The target is a bacterial helix-turn-helix transcriptional regulator, or possibly one domain of it, and the binder is a 120-residue nanobody.

Target sequence: MYTPKSNQSKLAQADAPTQLIGVAQTMRIIGGKWKMVILAQLREEPRRFSSLQRAVPGITQRMLTLQLRELEADGLVVRTVYRQVPPRVDYALTPLGQSLLPVLNEMQWWGDAYATRAGRGKRTPQ

Starting nanobody: QVQLQESGGGLVQAGGSLRLSCAASGSIRYILQTDWDRQAPGKQRELVATIFSSGKTKYADSVKGRFTISRDNAKNTVYLQMNSLKPEDTAVYYCNAQILLSSGIADEYWGQGTQVTVSS

Folding the sequences together gives this model.
């Protein structure tokens, strides 16, 4: 009979390496298909919902609503209300959201460089 | 609890220059956007210039090349440098800002306005 000689690893705790903790936290907040693209669209100026949806190809209204709600909950995006007639609501980066822009820039640079290398092997039927 | 206060208006001859200031005070966490609007007597209010938190600026066609919007984040102050002034620039100038409060709420605020008069 297989006897459990394994110690109780539940009692042993090892802290994750510091660099892995930070990366894991970042991915929890901005991971997934849509959040980084939405944040990038807010880089220059606030945008209303319909403008964001047009700027993010393939996103549904339902998905954009959910993504914006999560970004607000994480403190990266805030809604602003203009008290004009008719009322206007924009989404804007908070200071925390803006602090991600250098990270987004580096990810964009790397992704562009990667796509260039991957494209070098392609025949271009253009 | 947030107040915007404009200053720097006055009387100036055509071709002259003025610098308007819009100072924000109160429980401000961050200024998301600031606009300068103007309204001449009997005319509709007109957007003149915008500065976003990113630093991006936009201008009305009528002022491009003559007006420059800028800001000093340490002072929570936005400036409008108005050069090559013309009589048609005569108006009350208002600042308007979208401000993230320390409470975490963002809202719109307006200043009281400052008179700019350009004599021929």
């Amino acid at each position: 009979m297989y006897t459990p000689k394994s110690n109780q690893s539940k009692l042993a705790q090892a802290d994750a390496p510091t660099q892995l903790i930070g990366v894991a936290q970042t991915m929890r907040i901005i991971g997934g298909k849509w959040k980084m693209v939405i944040l990038a669209q807010l880089r220059e100026e606030p945008r209303r919902f319909s403008s964001l949806q047009r700027a993010v190809p393939g996103i549904t209204q339902r998905m954009l609503t959910l993504q914006l709600r999560e970004l607000e909950a994480d403190g990266l995006v805030v809604r602003t209300v203009y008290r004009q007639v008719p009322p206007r609501v924009d989404y804007a980066l908070t200071p925390l959201g803006q602090s991600l822009l250098p990270v987004l820039n580096e990810m964009q640079w790397w992704g562009d460089a990667y796509a260039t290398r991957a494209g070098r092997g392609k025949r271009t039927p253009q | 609890q947030v107040q915007l206060q404009e200053s720097g208006g006055g009387l100036v001859q055509a071709g002259g220059s003025l610098r308007l200031s819009c100072a924000a005070s109160g429980s401000i966490r961050y200024i998301l956007q600031t606009d300068w609007d103007r309204q001449a007597p009997g005319k509709q209010r007109e957007l003149v210039a915008t500065i976003f938190s990113s630093g991006k600026t936009k201008y009305a066609d009528s002022v491009k090349g003559r007006f420059t919007i800028s800001r000093d984040n340490a002072k929570n102050t936005v400036y409008l440098q108005m050069n090559s002034l013309k009589p048609e620039d005569t108006a009350v100038y208002y600042c308007n800002a979208q401000i993230l409060l320390s409470s975490g709420i963002a809202d719109e605020y307006w200043g009281q306005g400052t008179q700019v008069t350009v004599s021929s």

The site on the target combined an acidic loop (Glu44, Glu45, Pro46), a strand from Val78 to Tyr82 followed by Arg83, and a stretch from Ala92 leading into a helix carrying Pro95 and Gln98. Nanobody residues are numbered sequentially along the chain. All structures were modelled, and every statement about binding is a prediction from those models rather than a measurement. Each mutant was made from the best design so far, called the reference, and compared with it.

## Mutant 1: Lys58Gln

Replacing Lys58 in the nanobody's CDR2 with glutamine greatly reduced predicted binding. The lysine had formed a salt bridge with target Glu45, whereas the mutant could not be placed confidently on the target. Glutamine is polar but neutral, so the lost charge was the likely cause. The starting design remained the reference.

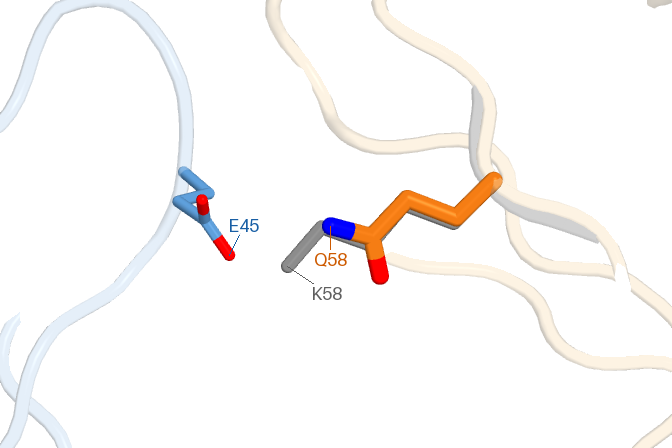
Lys58Gln overlaid on the reference pose near target Glu45, with the old side chain gray, the new one orange and target residues blue. Dashes in these pictures mark polar contacts in a single prediction; some don't hold up in repeat predictions, and the text doesn't count them.

## Mutant 2: Phe52Trp

Predicted binding fell sharply with Phe52Trp, also in CDR2. Phenylalanine had packed against target Glu45 and Pro46, a natural arrangement because aromatic faces pair well with proline rings. Tryptophan gave no reliable pose, perhaps because its larger ring did not fit there, and was dropped.

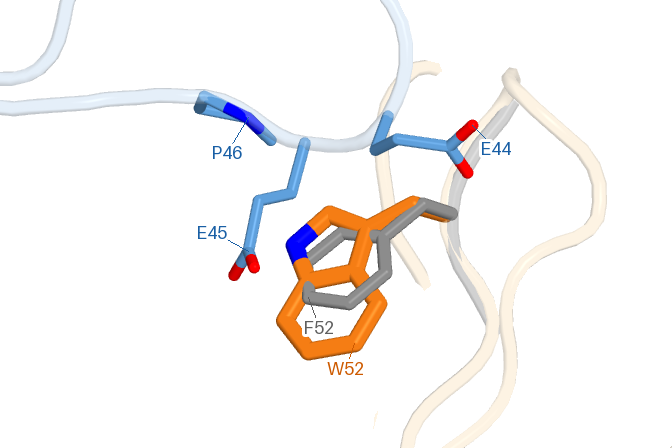
Phe52Trp overlaid on the reference pose beside target Glu44, Glu45 and Pro46.

## Mutant 3: Leu100Arg

In CDR3, Leu100Arg brought a large reduction in predicted binding. Leucine had rested on target Pro95, but with arginine the model found no convincing complex. A charged group was probably a poor partner for that nonpolar surface, and leucine stayed.

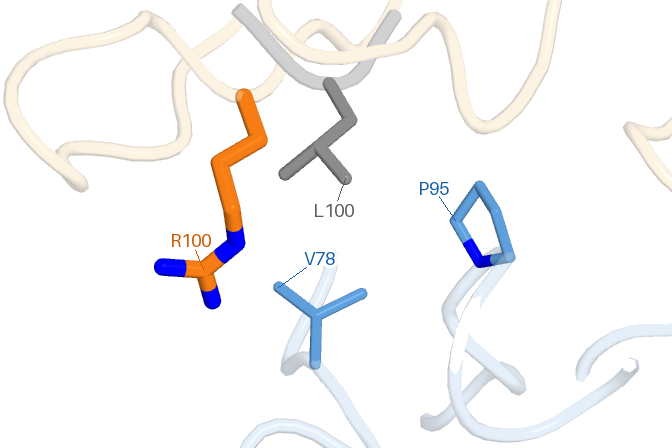
Leu100Arg shown with target Val78 and Pro95.

## Mutant 4: Lys56Tyr

The CDR2 replacement Lys56Tyr left predicted binding much reduced. Lysine had lain against target Glu44 while forming a salt bridge with Glu45. Tyrosine can pack but supplies no positive charge, which may explain why the mutant's position on the target was uncertain. The reference did not change.

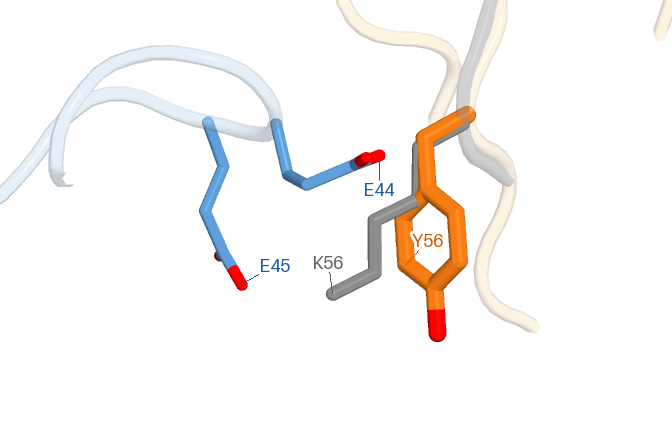
Lys56Tyr overlaid on the reference pose near target Glu44 and Glu45.

## Mutant 5: Phe52Ser

With serine in place of Phe52, predicted binding dropped steeply. No dependable pose emerged, presumably because so small a side chain could not cover target Glu45 and Pro46 as the ring had. Phenylalanine was retained.

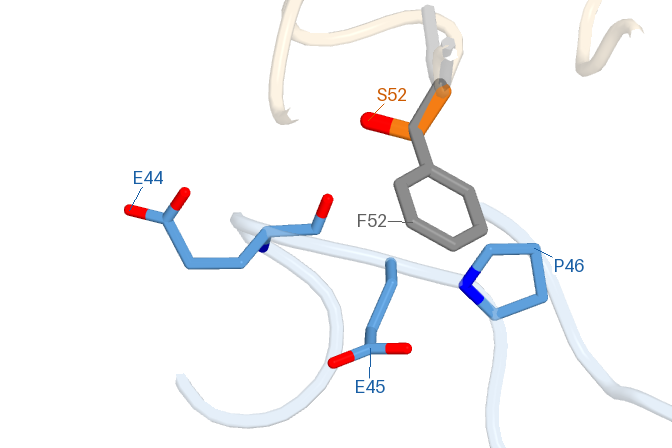
Phe52Ser overlaid on the reference pose beside target Glu44, Glu45 and Pro46.

## Mutant 6: Leu32Ile

Leu32Ile, in CDR1, improved predicted binding. Leucine had packed against target Val78, and isoleucine contacted Ala92 instead. The two side chains have the same size and similar hydrophobicity, so the gain probably came from shape, with branching nearer the backbone suiting this nonpolar patch. This mutant became the reference.

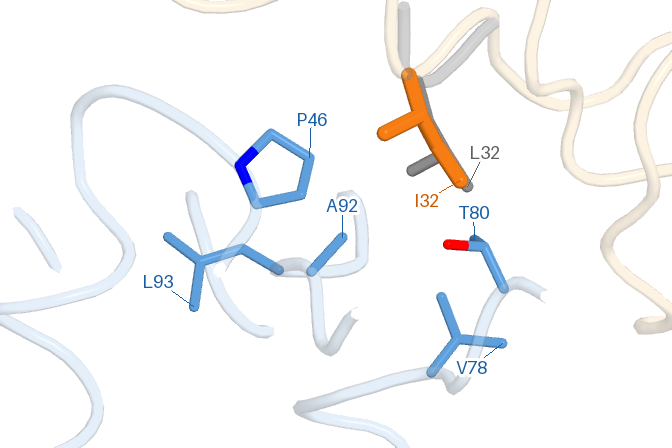
Leu32Ile among target Pro46, Val78, Thr80, Ala92 and Leu93.

## Mutant 7: Phe52Arg

Phe52Arg reduced predicted binding severely. A positive charge might have seemed a good match for target Glu45, yet the model could not settle on a pose. Flexible, charged arginine apparently could not stand in for a ring lying against Glu45 and Pro46, and it was not kept.

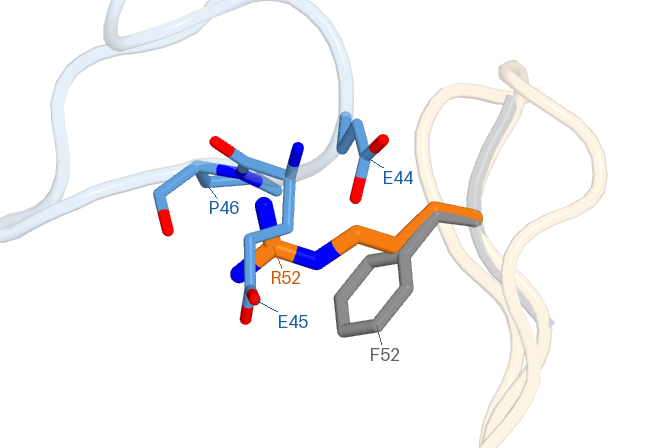
Phe52Arg overlaid on the reference pose beside target Glu44, Glu45 and Pro46.

## Mutant 8: Ser54Thr

Changing CDR2's Ser54 to threonine caused a large drop in predicted binding. Serine had sat against target Glu44 and hydrogen-bonded to its backbone, while the mutant had no trustworthy pose. Threonine keeps the hydroxyl, so the contacts offered no clear explanation, although its extra methyl may have crowded a close approach. Serine stayed.

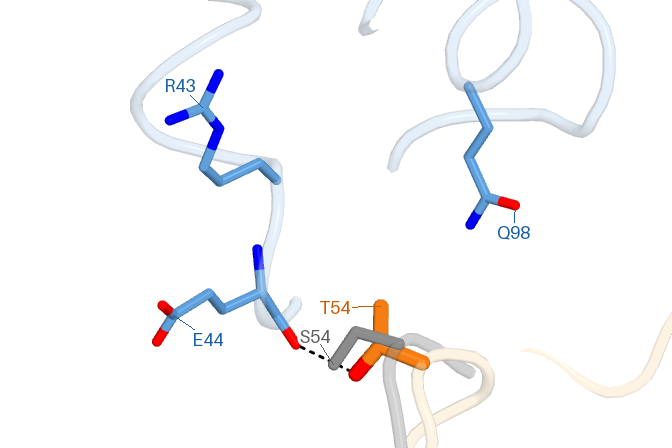
Ser54Thr shown with target Arg43, Glu44 and Gln98.

## Mutant 9: Gln33Ile

Predicted binding was greatly reduced by Gln33Ile in CDR1. Glutamine had made a hydrogen bond to target Tyr82, which an isoleucine side chain cannot do. That loss plausibly accounted for the absence of a well-defined complex, and the replacement was discarded.

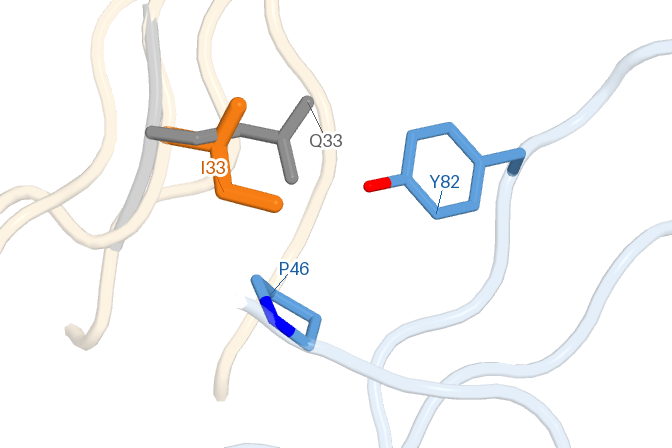
Gln33Ile overlaid on the reference pose near target Pro46 and Tyr82.

## Mutant 10: Tyr30Met

Predicted binding improved when Tyr30 in CDR1 became methionine. Tyrosine had packed against target Pro95 and Gln98 and hydrogen-bonded to the latter. Methionine gave up that bond and lay against Thr94 and Pro95, while the nanobody's neighboring Arg29 also came to touch Pro95. A flexible, nonpolar chain may have followed the start of the helix better than a rigid ring. The new reference carried Met30 and Ile32.

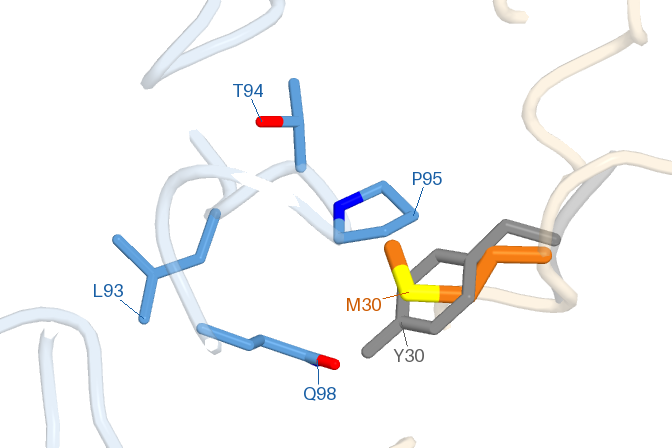
Tyr30Met beside target Leu93, Thr94, Pro95 and Gln98.

## Mutant 11: Phe52Leu

Leucine at position 52 lowered predicted binding sharply. It preserved the hydrophobic character of the phenylalanine that had covered target Glu45 and Pro46, but still yielded no credible pose. Taken with tryptophan, serine and arginine, this suggested that the size and flat shape of the phenyl ring both mattered. Phe52 remained.

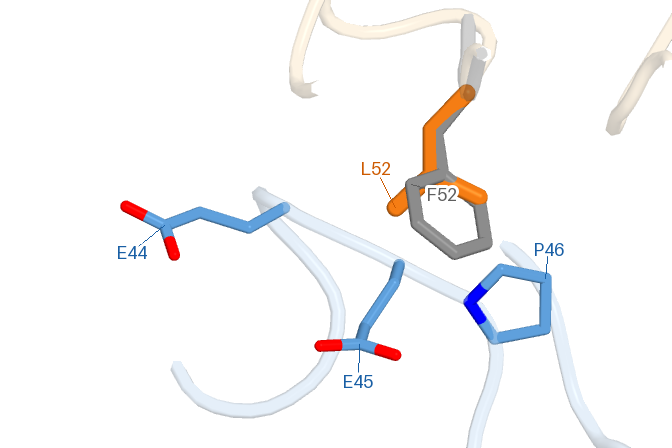
Phe52Leu overlaid on the reference pose beside target Glu44, Glu45 and Pro46.

## Mutant 12: Ser53Leu

Ser53Leu, in CDR2, gave much reduced predicted binding. Serine had hydrogen-bonded to target Gln98, and the mutant could not be positioned with any certainty. Leucine both removed the hydroxyl and added bulk, and either could have been responsible. The reference stood.

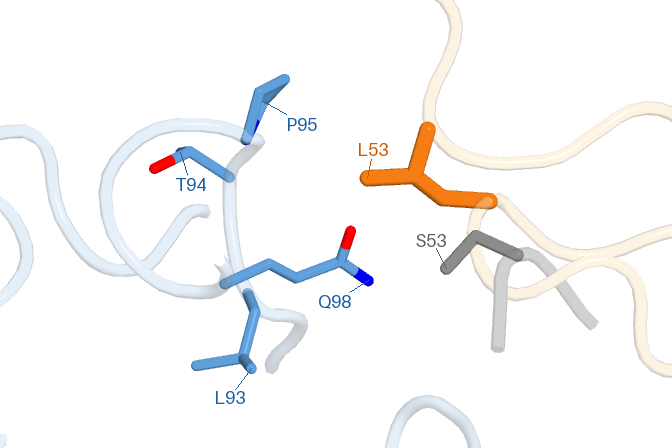
Ser53Leu shown with target Leu93, Thr94, Pro95 and Gln98.

## Mutant 13: Ile32Tyr

A large loss of predicted binding followed Ile32Tyr. Isoleucine had packed against target Ala92, whereas tyrosine left the pose unresolved. Since both leucine and isoleucine had been accommodated, the space probably suited a medium aliphatic side chain better than a long ring with a polar tip. Ile32 was kept.

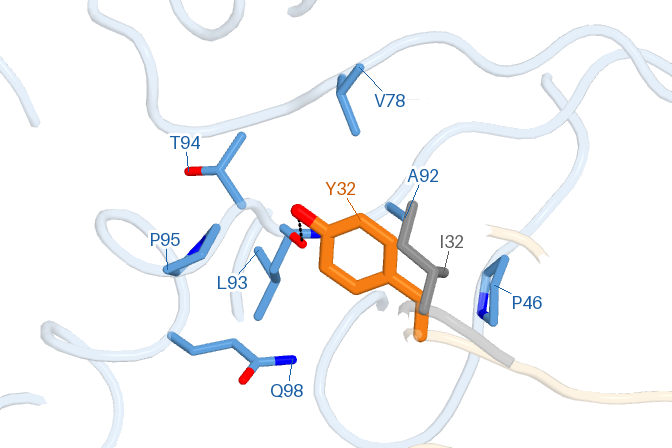
Ile32Tyr among target Pro46, Val78, Ala92, Leu93, Thr94, Pro95 and Gln98.

## Mutant 14: Lys56Thr

Threonine in place of Lys56 greatly reduced predicted binding. In the current reference, the lysine packed against target Glu44 and formed salt bridges with both Glu44 and Glu45. Short, neutral threonine produced no reliable complex and was set aside. As with tyrosine, the missing positive charge was the simplest explanation.

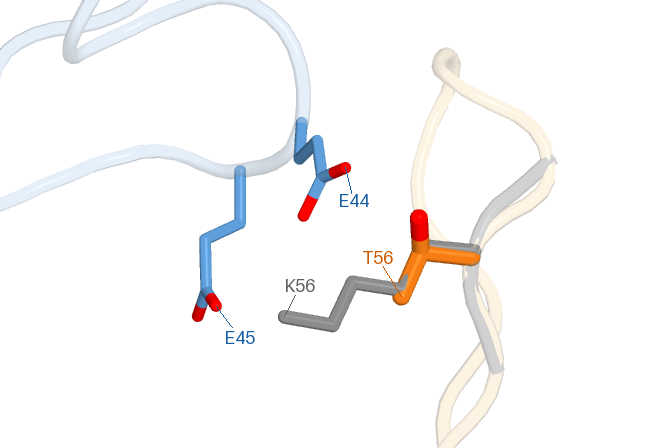
Lys56Thr overlaid on the reference pose near target Glu44 and Glu45.

## Mutant 15: Leu100Tyr

Leu100Tyr improved predicted binding. Leucine by then touched target Thr94 and Pro95, and tyrosine kept both contacts while also reaching Val78. Elsewhere, the nanobody's Met30 gained a contact with target Gln98 and its Arg29 lost the one with Pro95. The broader ring probably covered this largely nonpolar surface more fully, which suggested that arginine's difficulty here had been charge rather than size. This mutant became the reference.

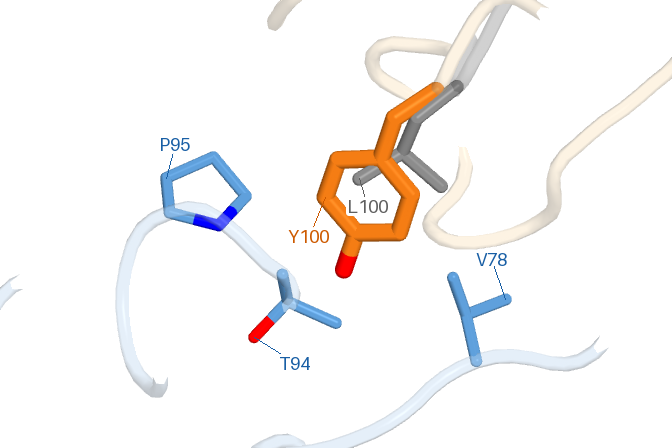
Leu100Tyr beside target Val78, Thr94 and Pro95.

## What the target wants from a binder

The best design overall carried Tyr30Met, Leu32Ile and Leu100Tyr. Its predicted binding was greatly improved over the start, and its interface was modelled with confidence.

Final nanobody: QVQLQESGGGLVQAGGSLRLSCAASGSIRMIIQTDWDRQAPGKQRELVATIFSSGKTKYADSVKGRFTISRDNAKNTVYLQMNSLKPEDTAVYYCNAQIYLSSGIADEYWGQGTQVTVSS

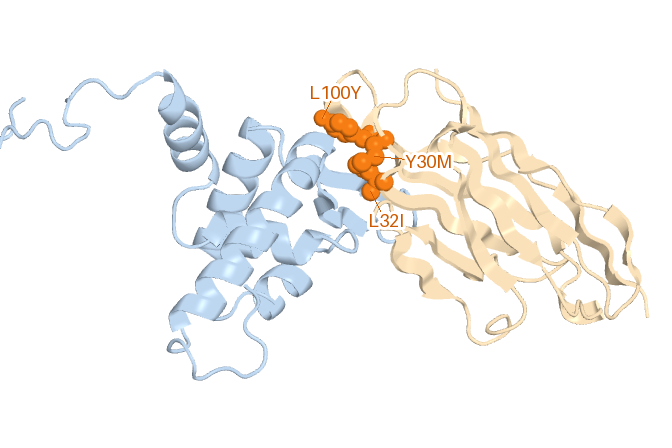
The whole final complex, with the target pale blue, the nanobody pale orange and the side chains that differ from the start as orange spheres.

At the target's acidic loop, the predictions favored keeping CDR2 as it began: positive Lys56 and Lys58 facing the glutamates, Phe52 against Glu45 and Pro46, and small Ser54 at the Glu44 backbone. They also favored hydrogen-bonding side chains at nanobody positions 53 and 33, paired with target Gln98 and Tyr82.

In CDR3, the nanobody's own Gln98 contacted target Thr80, Val81 and Tyr82, Ala106 touched Val78, and Asp107 and Glu108 engaged Arg83 through a salt bridge and a backbone hydrogen bond, respectively. These positions were never varied, so their preferences remained untested.

The predicted gains all came from packing around target Val78, Ala92, Thr94 and Pro95, where the models favored flexible methionine at nanobody position 30, branched isoleucine at 32 and aromatic tyrosine at 100. They argued against neutralizing either lysine, replacing Phe52, enlarging either serine, making position 33 nonpolar, putting a bulky ring at 32 or introducing a positive charge at 100.